Edits to a minibinder against a DUF6922 domain-containing protein

The binder covered a mostly helical surface on a DUF6922 domain-containing protein from Chloroflexota, where aromatic and aliphatic side chains lay among several arginines. Every structure and binding outcome here was computed, and nothing was measured.

Target sequence: MRDEASDAEIPISTCWLFPEYNFDLMTAEEFFPVIVERILNRGSWAEIRWLLNRYERERIAAWVQRHGYRRLDKRALHYWCWMLGIQAVHKPPWEIESQAIQ

Starting binder, 94 residues: QLSVSKLSDEQAVDLMQKLQAGDLLAVINFFEEAEAEAEAAGVTEEELKKAAVEEAGYTEEELEDFEGMPKEMLYAMNQMRLLQKMYDDYVAAQ

Predicted starting complex, target first:
Amino acid sequence: MRDEASDAEIPISTCWLFPEYNFDLMTAEEFFPVIVERILNRGSWAEIRWLLNRYERERIAAWVQRHGYRRLDKRALHYWCWMLGIQAVHKPPWEIESQAIQ
Amino acid sequence: QLSVSKLSDEQAVDLMQKLQAGDLLAVINFFEEAEAEAEAAGVTEEELKKAAVEEAGYTEEELEDFEGMPKEMLYAMNQMRLLQKMYDDYVAAQ
């Protein structure tokens, strides 16, 4: 089955990262945001390598710049900003609203 | 043998230049190999936390933010910071 799974659009080894989804129905194109989030946070080196080969570098960097502050844990965010050459990431508006209410 | 701390300055600069040119896989492959070597040598999480402070330059406060981090991520973050430091020292010496 693993050899047949070489046709898999998303590596079968990652299925445990997506417990809220039906993995068999996921596509790499439609699920880019959740795939990048989960693999950058918790992926193995092999899964990270797949991610970097499957998607354009610029697309991944843009996602990290826009969503990484909220979606990646602090350690993953720090590491991937360094790896991708990202100097600053976008903060979500509710951090600003929360501070204003205080 | 593949840990960043064992690289010559020339090797560290070469690896950073590959990263800056967009060759992320070169860096990831090096980190994966270095991690595998450290695992084979029996490097512990405690030793990695000590190296984070003493070699990679993390503060104790920064390490508290790393609580619960997988050992693999701690290793990668140590290598990342040390590589950046070696490169910065090289650039400053030019």

The binder's second helix lay across target Trp45, Arg49 and Leu52, its fifth met the stretch from Arg75 to Trp82, and its first reached Trp82 and Met83. Each step edited the parent sequence, meaning the best binder so far.

1. Predicted binding for Ile28Val/Met77Tyr seemed stronger than for the parent sequence, and both edits were kept. In helix 2, the smaller valine touched target Ile48 where isoleucine had touched Trp45. In helix 5, Met77 had rested against target Arg75 and His78; tyrosine met target Arg75, Ala76 and Tyr79 and hydrogen-bonded to that alanine's backbone. A ring with a polar tip plausibly suited this mixed surface, though either edit could have contributed.

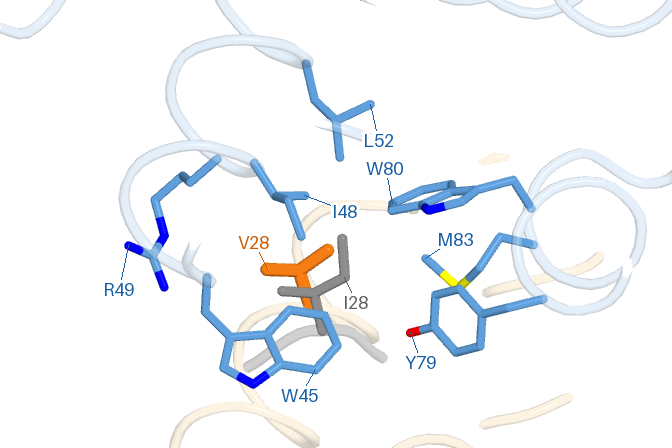
Ile28Val near target Trp45, Ile48 and Tyr79, with the old side chain gray, the new one orange and target residues blue. Each close-up shows one of several predicted models, with close polar atoms joined by dashes; some don't hold up in repeat predictions, and the text doesn't count them.

2. Judged against the parent sequence, Leu19Asn/Asp65Asn gave greatly diminished predicted binding and was dropped. Binder Leu19, in helix 1, had nestled against target Trp82 and Met83, whereas asparagine offered only a hydrogen bond to the Met83 backbone. Position 65, in helix 4, merely grazed the target either way. Putting an amide on a greasy patch was the likelier cost.

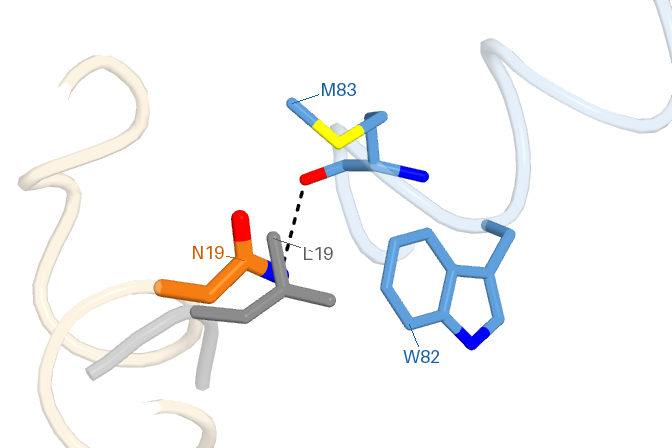
Leu19Asn beside target Trp82 and Met83.

3. With Asn29Asp/Met80Lys in the sequence, computed affinity was much lower, and the pair was discarded. Asp29, in helix 2, turned a hydrogen bond with target Arg49 into a salt bridge. In helix 5, Met80 had touched target His78, Tyr79 and Trp82; lysine instead met Trp45, Tyr79 and the Gly43 backbone. The pose shifted, and binder Phe31 lost Tyr79 and Trp82. I suspect a charge fitted poorly among these rings.

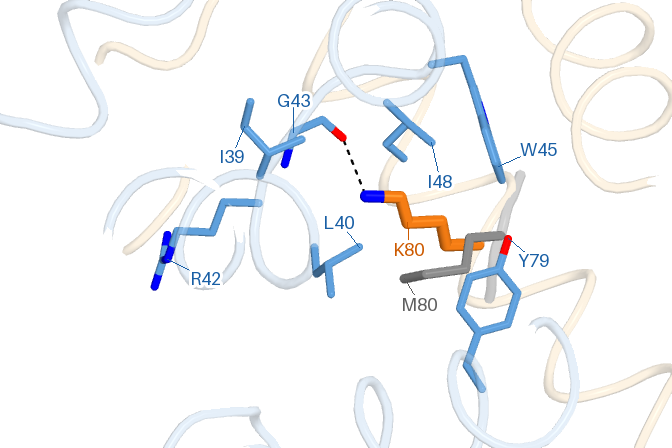
Met80Lys near target Gly43, Trp45 and Tyr79, with the old binder laid onto the new pose.

4. The Leu19Ile/Leu25Trp variant was predicted to engage the target far less strongly than the parent sequence and was set aside. Ile19 retained target Trp82 but lost Met83. Trp25, in helix 2, added Asn53 to the leucine's contacts with Arg49 and Leu52. Meanwhile binder Leu24, Phe31 and Ala76 each lost a contact, so the bulky indole may have disturbed the neighboring fit.

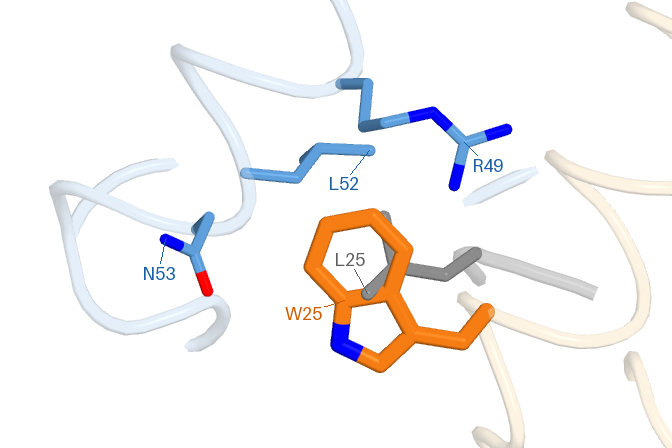
Leu25Trp beside target Arg49, Leu52 and Asn53.

5. Modelled binding strength for Asn29Asp/Glu72His seemed higher than for the parent sequence, and both edits were carried forward. Asp29 again formed a salt bridge with target Arg49. Glu72, in helix 5, had made no lasting contact, but histidine hydrogen-bonded to the target's Gly43 backbone and leaned on Ser44 and Trp45, a natural role for a small polar ring. Binder Glu62 and Gly68 also picked up target Arg75 and Arg42, respectively. Asp29's return pointed to Lys80 as the trouble in step 3.

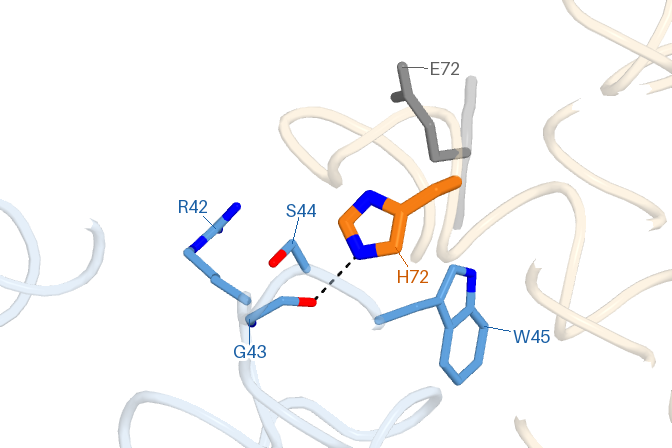
Glu72His beside target Gly43, Ser44 and Trp45.

6. Compared with the parent sequence, Leu24Met/Glu62Gln made essentially no difference to predicted binding and was not adopted. Met24, in helix 2, kept the leucine's contacts with target Leu52 and Arg57 and extended to Met83 and Leu84. Gln62, in helix 4, gave up the salt bridge to Arg75. The effects may have cancelled, or both may have been small.

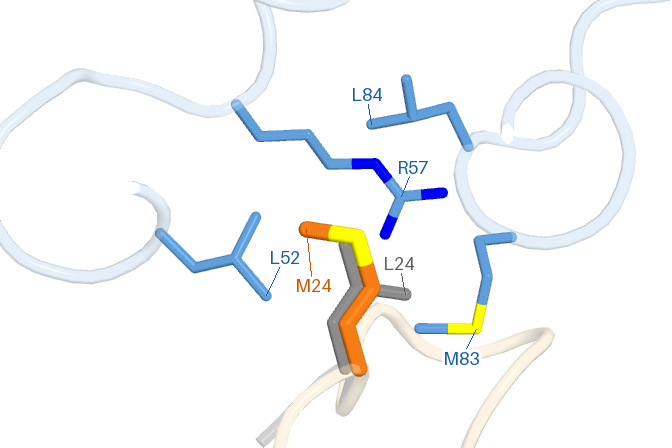
Leu24Met among target Leu52, Arg57, Met83 and Leu84.

7. Once Met69Leu/Pro70Met was introduced, expected affinity fell, so the parent sequence stayed. Both positions lay in the loop before helix 5. Leu69 touched target Arg75 where methionine had touched Asp73, and Met70 only brushed Arg42, against which proline had rested. Binder Gly68 lost its backbone hydrogen bond to Arg42, perhaps because the loop needed proline's rigidity.

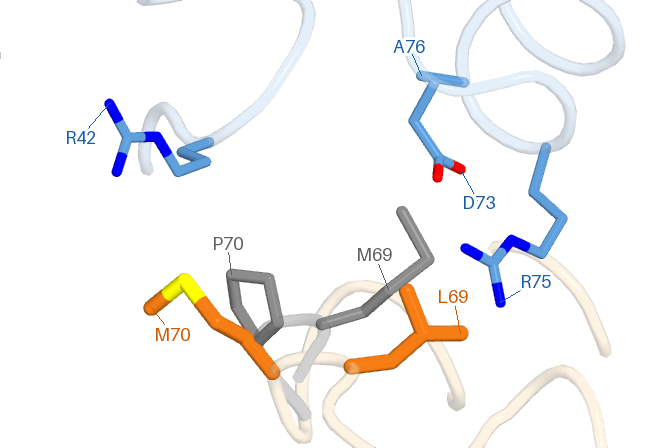
Met69Leu/Pro70Met near target Arg42, Asp73 and Arg75.

8. In the model, Leu19Tyr/Met73Ala bound much less strongly than the parent sequence, and it went no further. Tyr19 preserved the contacts with target Trp82 and Met83 and added a hydrogen bond to the Trp82 backbone. Shortening binder Met73, in helix 5, removed only glancing contacts, although binder Glu35 lost its packing against Trp45 and His72 lost Ser44. These changes did not readily explain so large a fall.

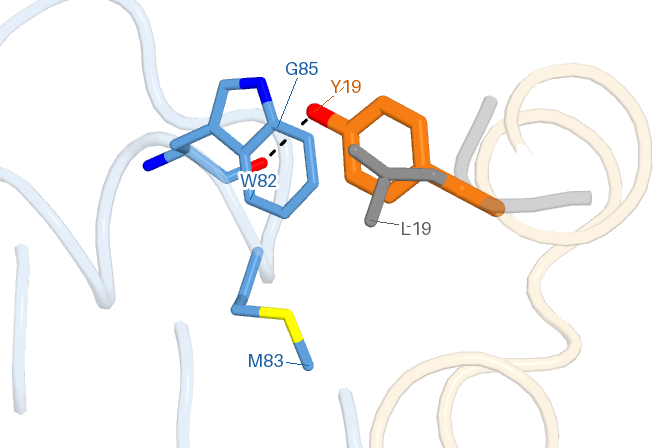
Leu19Tyr beside target Trp82 and Met83.

9. Computed binding for Leu24Tyr/Tyr58Phe appeared far weaker than for the parent sequence, and neither edit was kept. Tyr24 added target Met83 to Leu52 and Arg57. Without its hydroxyl, binder loop residue 58 lost contact with target Arg75, and Glu62's salt bridge to that arginine also went. A rigid ring may have fitted position 24 less well than leucine or methionine, but the edit at 58 could equally have been responsible.

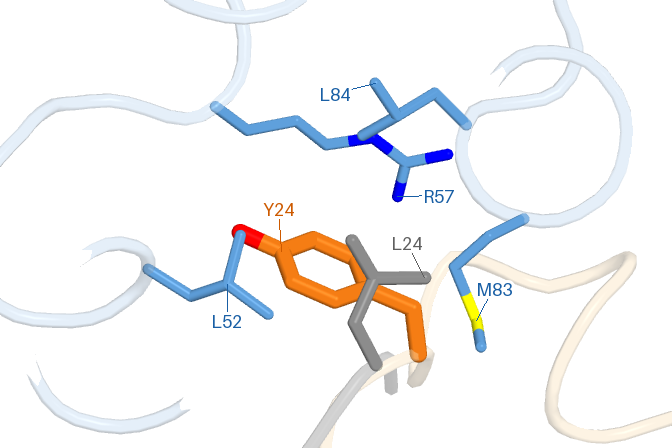
Leu24Tyr among target Leu52, Arg57, Met83 and Leu84.

10. Judged against the parent sequence, Glu35Trp/Met69Gln conferred improved predicted binding, and it became the new parent. In helix 2, Trp35 gave up glutamate's hydrogen bond to target Trp45 but set a broad aromatic surface against it. Gln69 retained methionine's contact with target Asp73 and added a hydrogen bond, as an amide can beside a carboxylate. Binder Met16 and Val27 gained Trp82, and binder Met73 gained Trp45, while Glu62 released Arg75. The two edits' shares could not be separated.

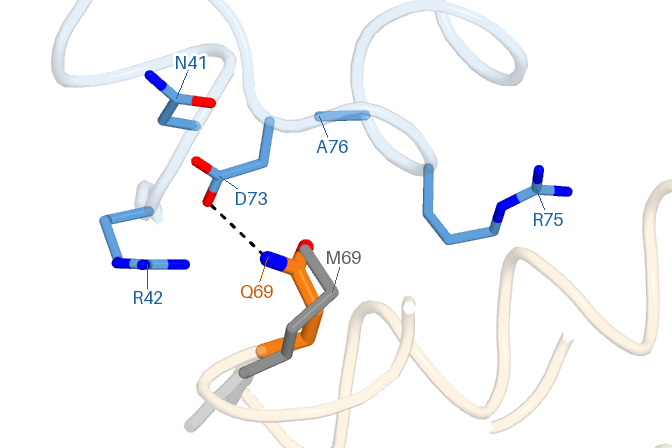
Met69Gln near target Arg42, Asp73 and Arg75.

11. With Leu19Ala/His72Tyr in place, predicted affinity dropped sharply, and the parent sequence was retained. Ala19 lost target Trp82 and scarcely reached Met83. Tyr72 made more extensive contacts than histidine, hydrogen-bonding to the backbone of target Arg42, Gly43 and Ser44. Lost hydrophobic cover at 19 was the simplest reading, although tyrosine was never tested alone.

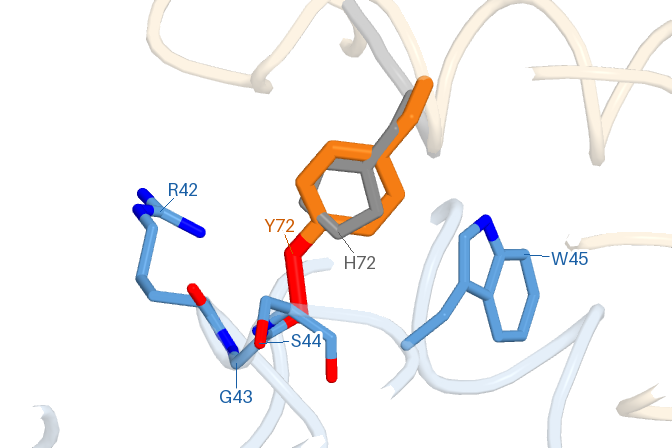
His72Tyr beside target Arg42, Gly43, Ser44 and Trp45.

12. The Glu32Asp/Asp65Glu variant was modelled to engage the target about as strongly as the parent sequence, which it did not replace. Asp32, in helix 2, kept both the contact with target Trp45 and the salt bridge to Arg49. Asp65 had by now paired with target Lys74 and Arg75, and glutamate did likewise. These long, flexible basic side chains could presumably accommodate either acid.

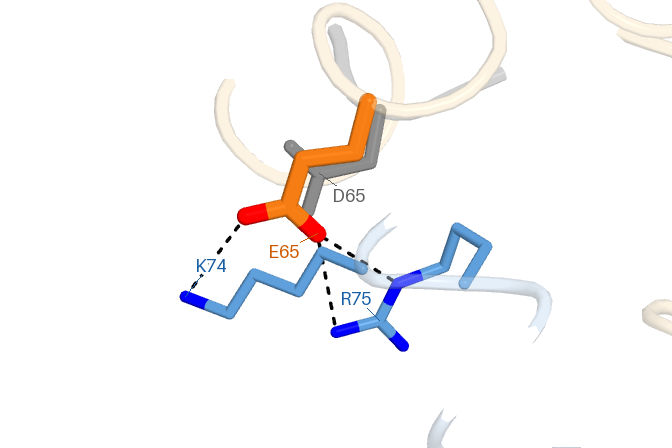
Asp65Glu beside target Lys74 and Arg75.

13. Predicted binding strength for Leu19Val/Asp65Tyr seemed roughly level with the parent sequence, so nothing was carried forward. Val19 held target Trp82 but not Met83, while Tyr65 lay against Lys74 and Arg75 without the salt bridges. Neither loss was necessarily costly, then, and the ring may have compensated through packing. Since isoleucine had lost the same Met83 contact, this cast further suspicion on Trp25 in step 4.

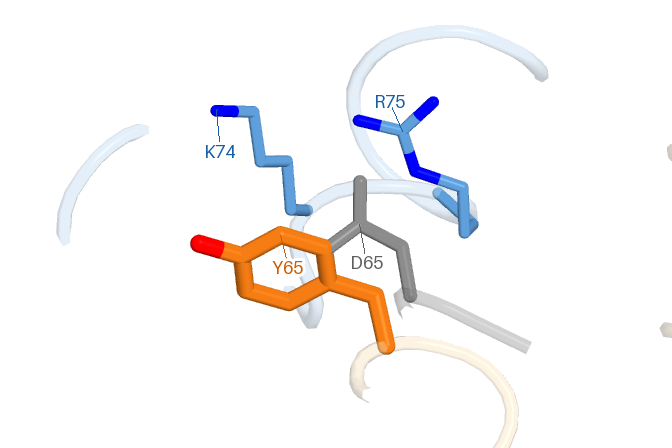
Asp65Tyr beside target Lys74 and Arg75.

14. Relative to the parent sequence, His72Met/Ala76Met greatly reduced computed binding and was discarded. Met72 retained target Trp45 but lost Ser44 and the hydrogen bond to Gly43. Binder residue 76, in helix 5, touched the same Trp45 and Tyr79 with a much larger side chain, and Gly68 lost its bond to Arg42. Crowding against the rings, the missing polar anchor, or both may have been responsible.

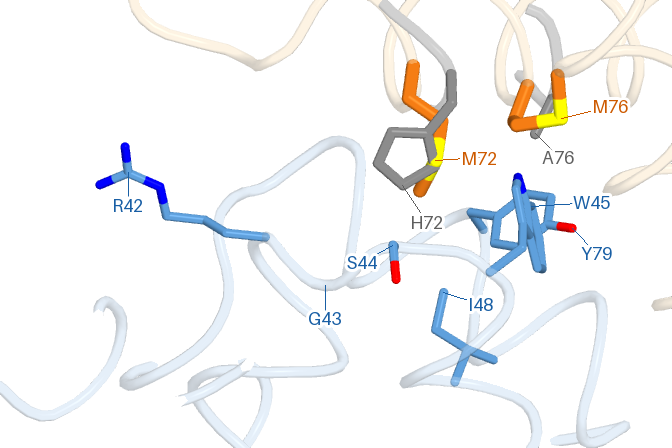
His72Met/Ala76Met near target Gly43, Trp45 and Tyr79.

15. Once Asp65Ala/Pro70Phe was in the sequence, modelled affinity was lower, and the edits were dropped. Ala65 gave up the packing and salt bridges with target Lys74 and Arg75. Phe70 reached target Trp16 and Arg42, where proline had made only light contact with Asn41 and Arg42, but binder Gln69 and Tyr77 lost their existing hydrogen bonds. Alanine may have been too small to compensate as tyrosine could, or the loop may again have needed proline.

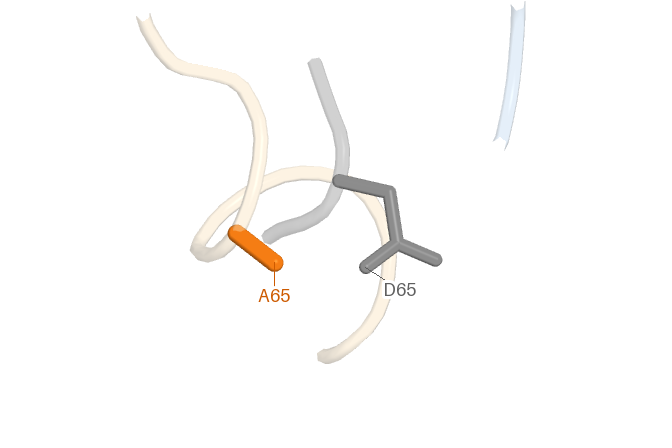
Asp65Ala, with the old binder laid onto the new pose and no target residue close enough to draw.

16. The Ala21Tyr/Glu32Trp variant was predicted to bind about as strongly as the parent sequence and was not taken up. Ala21, in helix 1, had skimmed target Arg57, and tyrosine found no stable partner. Trp32 exchanged the Arg49 salt bridge for packing across target Trp45, Ala46 and Arg49, apparently an even trade.

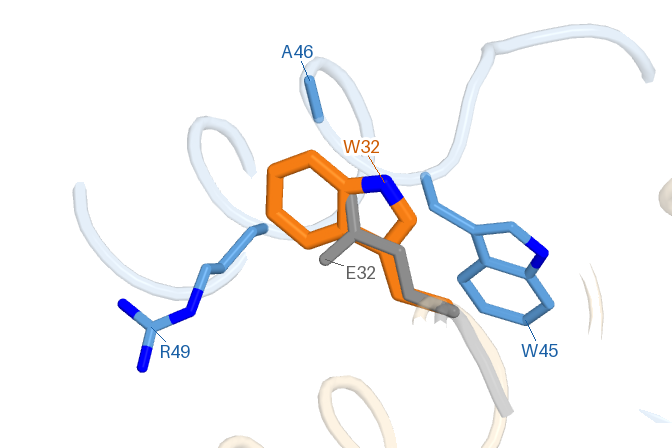
Glu32Trp beside target Trp45, Ala46 and Arg49.

The best design came from step 10 and carried Ile28Val/Asn29Asp/Glu35Trp/Met69Gln/Glu72His/Met77Tyr. Its interface was modelled with confidence, and its predicted binding was far better than at the start.

Final binder: QLSVSKLSDEQAVDLMQKLQAGDLLAVVDFFEEAWAEAEAAGVTEEELKKAAVEEAGYTEEELEDFEGQPKHMLYAYNQMRLLQKMYDDYVAAQ

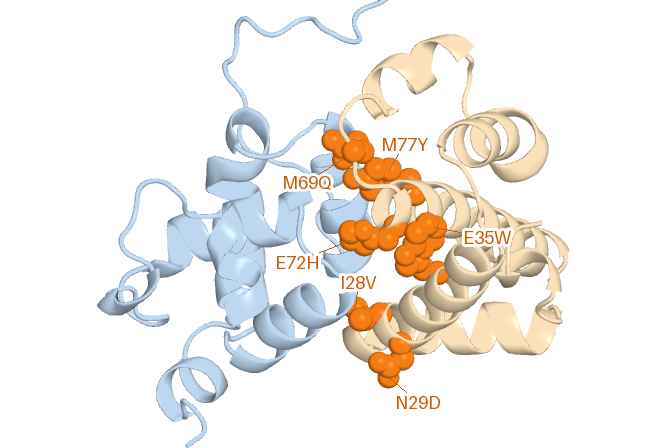
The final complex, with the target pale blue, the binder pale orange and side chains differing from the start as orange spheres.

With every edit made in a pair, individual preferences remained inferences. The predictions favored hydrophobic cover over target Trp45, Tyr79, Trp82 and Met83, supplied by binder Val27, Val28, Phe31, Trp35, Ala76, Tyr77 and Met80, with leucine or valine at 19. Beside target Leu52 they favored leucine or methionine at 24 and leucine at 25. Around the rim they favored matched polar groups: binder Asp29 for target Arg49, Gln69 for Asp73 and His72 for the Gly43 backbone. Binder positions 32 and 65 accepted either an acid or an aromatic ring against the target's basic residues.

The predictions argued against lysine at binder position 80, large rings at 24 or 25, added bulk at 76, and asparagine, alanine or tyrosine at 19. They also favored keeping Tyr58, Pro70, His72 and Met73, since every variant replacing one of them was predicted to bind less well, even when it made new contacts.